# Designing a nanobody against a Bacteroidota thioesterase

The target is a thioesterase from Bacteroidota: MEKINLKGIFEFRPRYSETDQMGVVYYGNYATYFEVGRVELLRDLGMSYAKMEKCGTMLPVVHLDMDFKAGAKYDQELVLETLIKELPSRKISFYHTLKNKAGKTLVTGKVVLVFVDTKSFKTKQCPDDLKALLLKASSTQL

The starting nanobody, numbered sequentially rather than by an antibody scheme: QVQLVESGGGLVQAEGSLRLSCLVSGDLFGSATLGWYRQAPGKQREFVARIAILGATKYADSVRGRFTISKDNSKKTLYLQMGSLQPEDTAVYYCRLLYDKEYWGQGTQVTVSS

Structure prediction before any mutation:
Amino acid sequence: MEKINLKGIFEFRPRYSETDQMGVVYYGNYATYFEVGRVELLRDLGMSYAKMEKCGTMLPVVHLDMDFKAGAKYDQELVLETLIKELPSRKISFYHTLKNKAGKTLVTGKVVLVFVDTKSFKTKQCPDDLKALLLKASSTQL
Amino acid sequence: QVQLVESGGGLVQAEGSLRLSCLVSGDLFGSATLGWYRQAPGKQREFVARIAILGATKYADSVRGRFTISKDNSKKTLYLQMGSLQPEDTAVYYCRLLYDKEYWGQGTQVTVSS
């Protein structure tokens, strides 16, 4: 697969309602943060989920993994880095690193999605226009 | 609940200036990325500027150097200072807050006459 290097940044502070009895962010909420990160990265490239769906492609998740290195806490300033490291084919992979303000890694994860035609529900190749956007953005980010 | 209310739009001559405001109610202002988008008639909504919680800014190429995004945390207000306005800047301008999803204001019309 052709390698690329695209990075998105999403900064946020967890709300109290997102924490559990242990005083840290309930682990299920990290999937939501990852989703915001990848959706925003694609929107910044000009290919929002809504635009893809209007053009006949949906992008269901087929794999999620997470490694929890330290708990995130209510009201901490968090930085989520989202990377695309390879040009997609039938699947696209996102690599997530959640850090605190000091740069300490709290959580890492990987999300894999598959391109699916909205009418037939069959898997398909990444749309050519999305591949072009990814290649263009990768050549201008260093 | 989160509500975003834009103000400050209007009619202005080319090369003029406007300042847009977006008042954010609810508890997400200091916890979320804020930004401005715009939509001209018959066109898709496009990115204008955003500001992250730690203050980092990003601008669309078409507005860089002419527009400035800023925020006032005590007033829970997002601003867009627009200078050197041109007729192609004519659009409805929308405030956006990004947290667990996108939250949008109703928009404010900016019209730049030549």

All structures and binding effects here are computed predictions, not measurements.

## The CDR3 loop

What does Y99E do, replacing an aromatic ring in the binder's CDR3 with an acid?

Prediction: Modelled affinity falls far below that of the starting design, which remains our reference. Tyr99 lies against target Phe12, Arg15 and Glu18, hydrogen bonding to Glu18 and the backbone of Arg13 and Arg15. The mutant cannot be placed reliably, but glutamate plausibly gives up the ring's packing and repels Glu18.

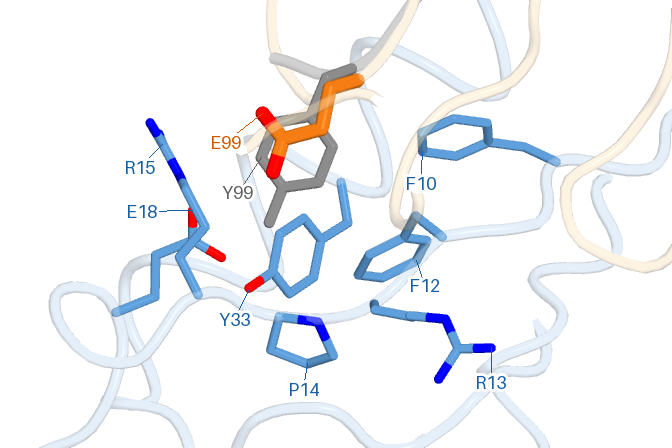
Y99E overlaid on the reference pose, with the old side chain gray, the new one orange and target residues, including Phe12, Arg15 and Glu18, blue. These views use one predicted model apiece and draw its polar contacts as dashes; some don't hold up in repeat predictions, and the text doesn't count them.

How about L98I next door, which exchanges leucine for its isomer?

Prediction: The modelled interaction gets much weaker. Leu98 rests against target Phe10, Val36 and Glu40, while the isoleucine design has no trustworthy placement. Both residues are hydrophobic, so this patch may be sensitive to where the side chain branches.

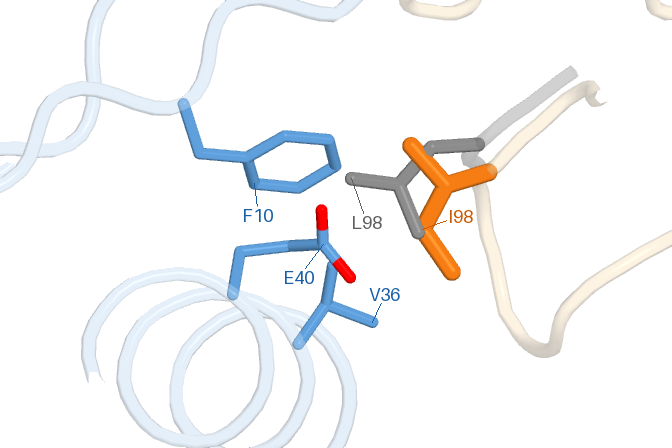
L98I with target Phe10, Val36 and Glu40.

## CDR2 and its CDR1 neighbour

Suppose S31W puts tryptophan in CDR1 while I53P puts proline in CDR2. What follows?

Prediction: The design underperforms heavily in silico, and its position is uncertain. In the reference, Ser31 touches target Arg13, and their backbones hydrogen bond. Binder Ile53 contacts target Glu11, Phe12 and Glu77, with a backbone hydrogen bond to Glu11. Tryptophan may be too bulky, or proline, lacking an amide hydrogen, may disrupt the bond to Glu11.

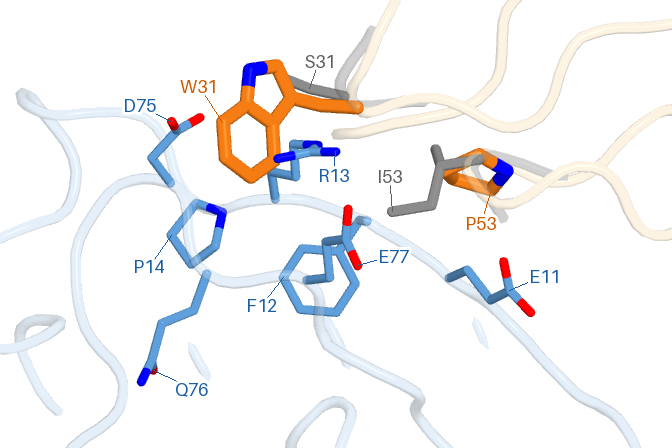
S31W and I53P overlaid on the reference pose near target Glu11, Phe12, Arg13 and Glu77.

What if I53P is paired instead with R50H, also in CDR2?

Prediction: Computed affinity is again far lower, with no dependable complex. Binder Arg50 forms a salt bridge with target Asp44, which a shorter, mostly neutral histidine would struggle to keep. Proline is a common suspect in both designs, but it is never tested alone.

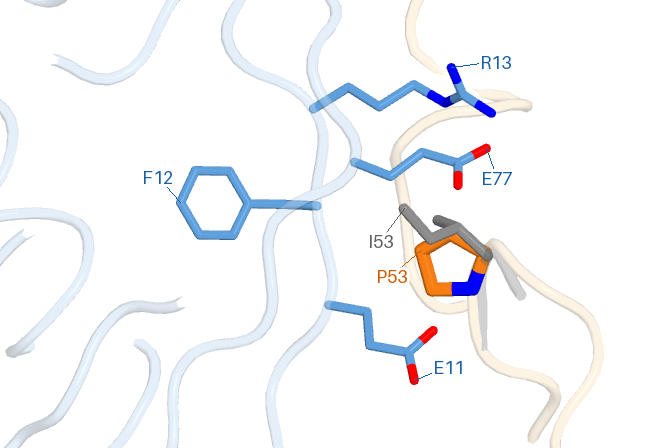
I53P overlaid on the reference pose near target Glu11, Phe12 and Glu77.

Where do A52G and A56S lead, removing a methyl group and adding a hydroxyl in CDR2?

Prediction: Modelled affinity increases, and both mutations enter the reference. Ala52 sits against target Glu11, which Gly52 only grazes. Ala56 has no consistent partner, whereas Ser56 hydrogen bonds to that same glutamate. The new bond may outweigh the lost packing, or glycine may let the loop settle; the pair does not separate these effects.

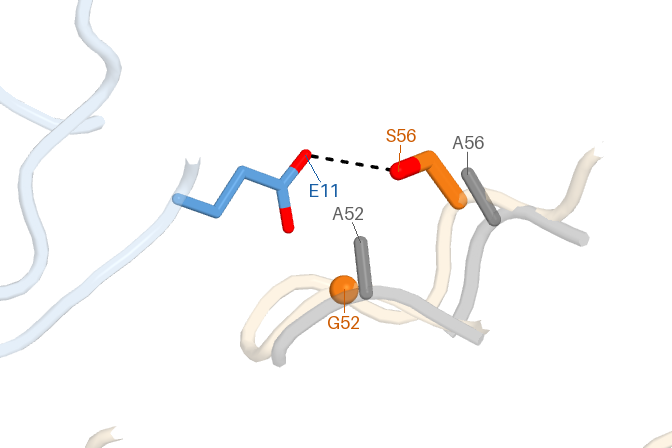
A52G and A56S with target Glu11.

## Across CDR1 and CDR3

What comes of combining D27W in CDR1 with L98V in CDR3?

Prediction: Expected affinity decreases sharply, and the mutant's placement is unresolved. In the current reference, Asp27 forms a salt bridge with target Arg15, which tryptophan cannot do. Valine, shorter than Leu98 and branched like isoleucine, may fit poorly against target Phe10, Val36 and Glu40. Either mutation could be responsible.

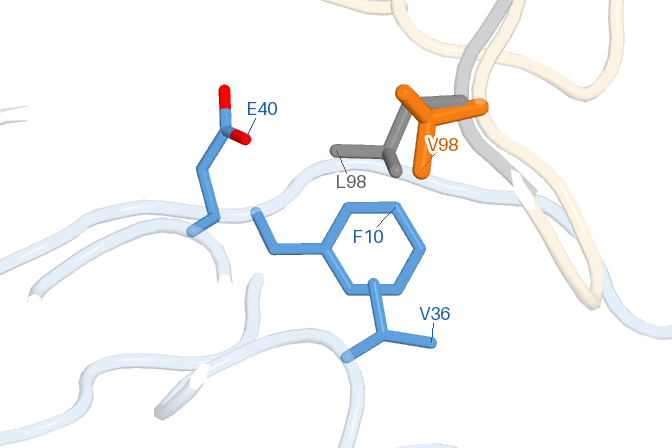
L98V overlaid on the reference pose near target Phe10, Val36 and Glu40.

How does the binder respond to rings, with T33H in CDR1 and L98Y in CDR3?

Prediction: The modelled interaction becomes far weaker, leaving no reliable structure to inspect. Thr33 hydrogen bonds to the backbone of target Glu11, beside the Phe10 that binder Leu98 covers. Histidine may miss that bond's geometry, and tyrosine may overfill the space that leucine occupies.

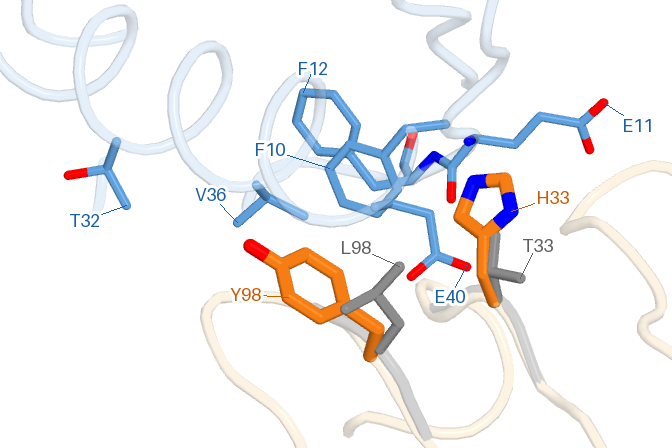
T33H and L98Y overlaid on the reference pose near target Phe10, Glu11, Val36 and Glu40.

And if two acids go, through D27Q in CDR1 and E102W in CDR3?

Prediction: This design underperforms the reference by a wide margin in silico. Asp27 pairs with target Arg15, and binder Glu102 with target Arg43, although it also sits near the like-charged Glu40. The new contacts are uncertain, but losing the salt bridges may cost more than easing that repulsion returns.

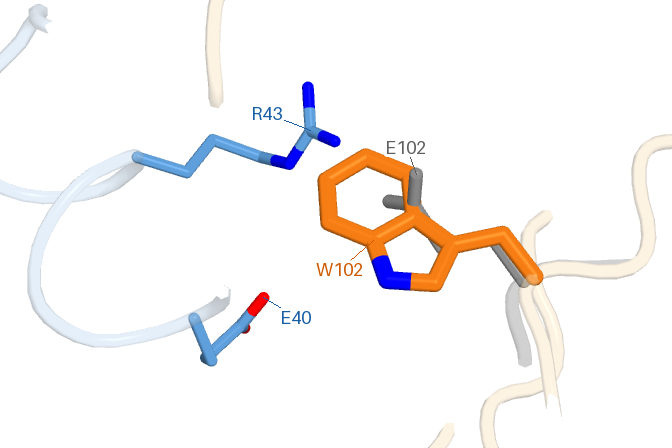
E102W overlaid on the reference pose near target Glu40 and Arg43.

What about S31N alone, trading a hydroxyl for an amide in CDR1?

Prediction: Computed affinity is higher, making this the new reference. Asn31 keeps serine's backbone pairing with target Arg13 and, in place of a packing contact, adds a hydrogen bond to that residue's backbone. Meanwhile, binder Tyr99 loses its hydrogen bond and packing with Arg13. The longer reach of the amide may more than compensate.

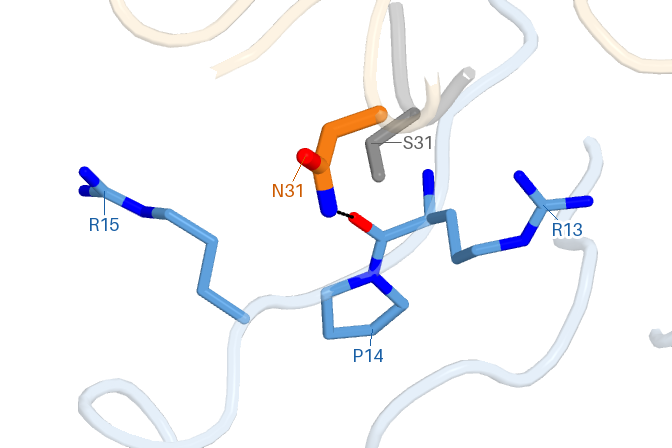
S31N with target Arg13, Pro14 and Arg15.

Y99W keeps this CDR3 position aromatic but enlarges it. Which way does the result go?

Prediction: Modelled affinity decreases steeply. Trp99 still contacts target Arg15, but loses tyrosine's packing with Phe12 and Glu18 and its hydrogen bonds to Glu18 and the Arg15 backbone. The disturbance spreads: binder Leu28 leaves Arg15, and Asn31 loses its bonds to the target's Arg13 backbone. Asn31 gains a different bond to Arg13, and binder Phe47 meets target Asp44, apparently without making up the loss. The site seems to need tyrosine's particular size and hydroxyl.

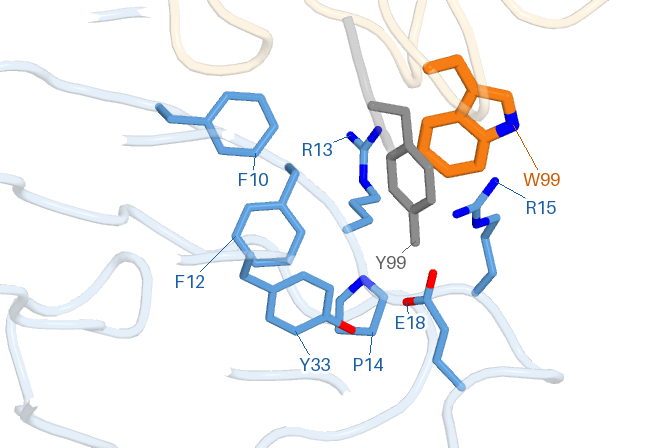
Y99W with target Phe12, Arg13, Arg15 and Glu18.

## CDR1 and CDR2 along the target's strands

What is the effect of L54Q, which makes a hydrophobic CDR2 side chain polar?

Prediction: The modelled interaction gets weaker, so leucine stays. Leu54 lies against target Glu11, Glu77 and Lys101. Gln54 preserves the backbone hydrogen bond to Glu11 but packs only with Glu77. Charged residues have nonpolar stretches too, and leucine probably covers them better.

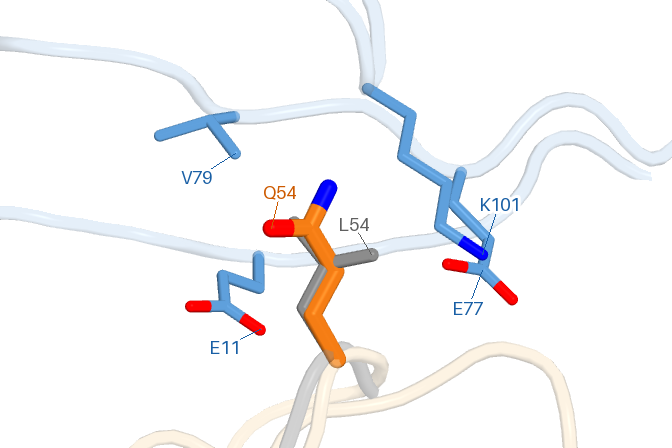
L54Q with target Glu11, Glu77 and Lys101.

Now take D27F in CDR1 with G52V in CDR2. How does added hydrophobic bulk fare?

Prediction: Expected affinity is much lower, and no clear binding arrangement emerges. Asp27 has no persistent contact in this reference, and Gly52 merely brushes target Glu11, so lost contacts do not explain the result. Valine might crowd or reshape its loop, though phenylalanine could also contribute.

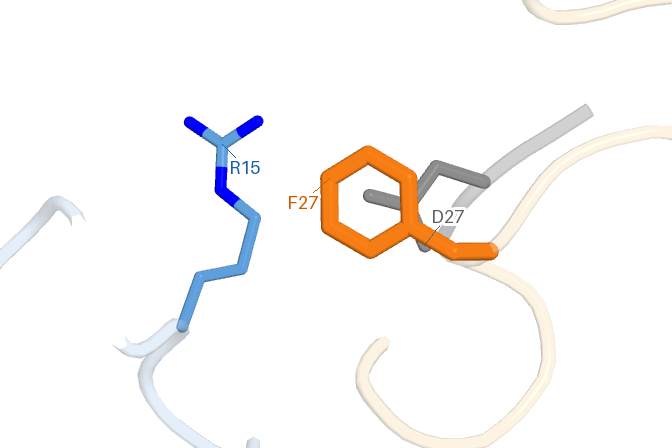
D27F overlaid on the reference pose near target Arg15.

What happens when G30R gives CDR1 a long, positively charged side chain?

Prediction: The design outperforms the reference in silico and replaces it. Arg30 retains glycine's backbone hydrogen bond to target Arg13 and reaches target Asp75 to form a salt bridge. It also brings positive charge close to Arg13, but the attraction appears to dominate.

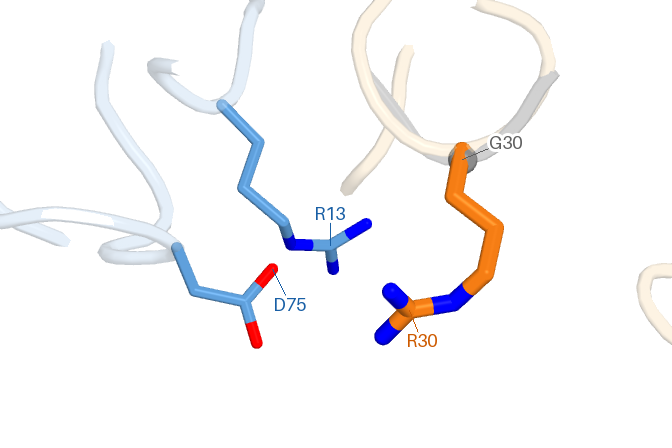
G30R with target Arg13 and Asp75.

How does the design change when two leucines turn polar, by L28S in CDR1 and L54D in CDR2?

Prediction: There is a large decrease in modelled affinity, and the binder cannot be located with confidence. Leu28 leans on target Arg15, while binder Leu54 covers target Glu11, Glu77 and Lys101. Both replacements offer less packing surface, and aspartate may also repel the glutamates.

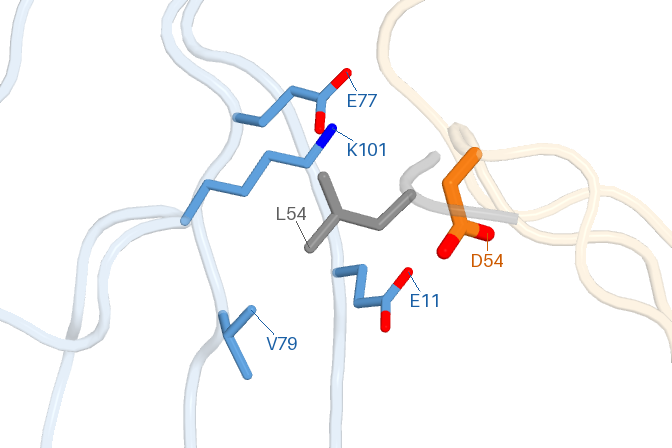
L54D with target Glu11, Glu77 and Lys101.

Within CDR2, I53V shortens one side chain and S56N lengthens another. What is the net result?

Prediction: The modelled interaction gets stronger, and both mutations are carried forward. Val53 keeps isoleucine's contacts with target Glu11, Phe12, Arg13 and Glu77, including the backbone hydrogen bond to Glu11. Binder Asn56 hydrogen bonds to Glu11 as serine does, and now also nestles against it. That extra contact is a possible explanation, though neither mutation is tested separately.

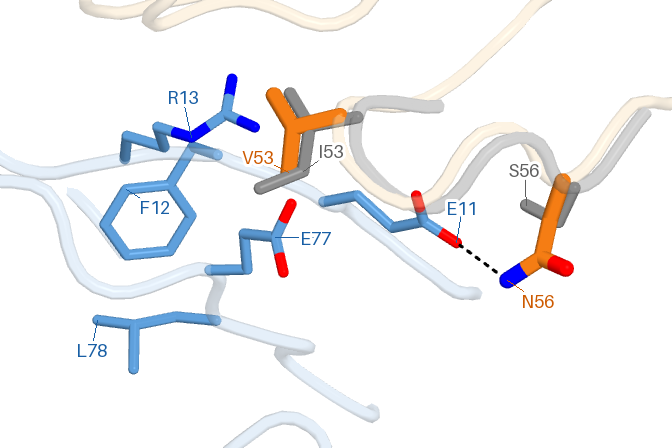
I53V and S56N with target Glu11, Phe12, Arg13 and Glu77.

What do you expect from L28D in CDR1 together with V53H in CDR2?

Prediction: Computed affinity is far lower, and the complex is poorly defined. Aspartate could in principle pair with target Arg15, but it sacrifices the surface Leu28 presents to it. Histidine may be too large or polar for the place Val53 fills among target Glu11, Phe12, Arg13 and Glu77.

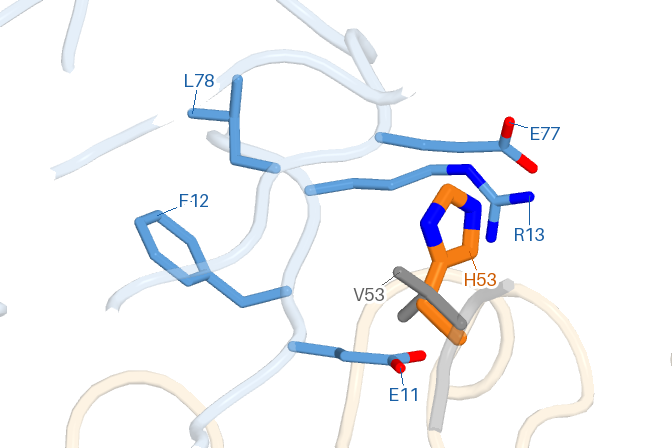
V53H overlaid on the reference pose near target Glu11, Phe12, Arg13 and Glu77.

In CDR2, R50E reverses a charge and L54V trims a side chain. How does this pair compare?

Prediction: It greatly underperforms in silico, yielding no credible placement. Arg50 forms salt bridges with target Glu40 and Asp44 in the reference, so glutamate would probably turn attraction into repulsion. Valine may also fall short of Leu54's reach across target Glu11, Glu77 and Lys101.

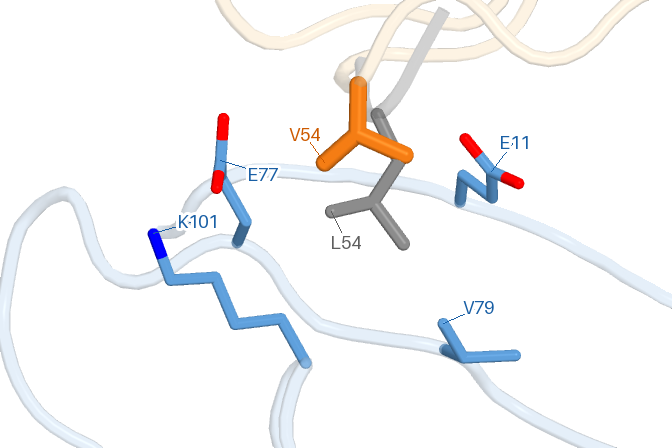
L54V overlaid on the reference pose near target Glu11, Glu77 and Lys101.

## The whole interface

The best design carries G30R, S31N, A52G, I53V and A56N, the last by way of serine. Its predicted affinity is far higher than the starting nanobody's, and its interface is modelled with confidence, with binder Tyr99 again bonded to the backbone of target Arg13.

Its sequence is: QVQLVESGGGLVQAEGSLRLSCLVSGDLFRNATLGWYRQAPGKQREFVARIGVLGNTKYADSVRGRFTISKDNSKKTLYLQMGSLQPEDTAVYYCRLLYDKEYWGQGTQVTVSS

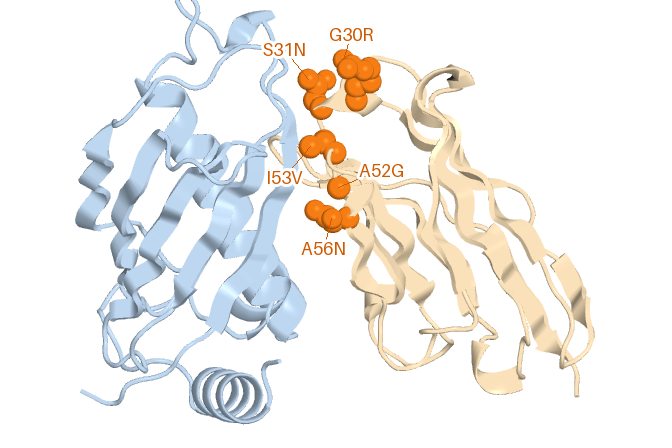
The final complex, with the target pale blue, the binder pale orange and side chains that differ from the start as orange spheres.

What, then, does this target want? The predictions favor a binder that follows the target's Phe10 to Arg15 stretch with backbone hydrogen bonds and closely fitted side chains. Single mutations support three binder residues as worth preserving: Tyr99 for its ring and its bond to target Glu18, Leu98 against target Phe10 and Val36, and Leu54 across target Glu11, Glu77 and Lys101. They also favor binder Asn31 by the target's Arg13 backbone and binder Arg30 within reach of target Asp75.

Paired mutations give less certain guidance. On the binder, they favor glycine at 52, a compact aliphatic residue at 53, a hydrogen bond donor at 56 and leucine at 28. They are also consistent with keeping Thr33, and with matching the target's helical charges: binder Arg50 opposite Glu40 and Asp44, and binder Glu102 opposite Arg43.

The predictions disfavor glutamate or tryptophan at binder position 99, even the modest switch to isoleucine at 98, and polar residues at 54. More tentatively, they argue against proline or histidine at 53, bulk at 52 and losing the positive charge at 50.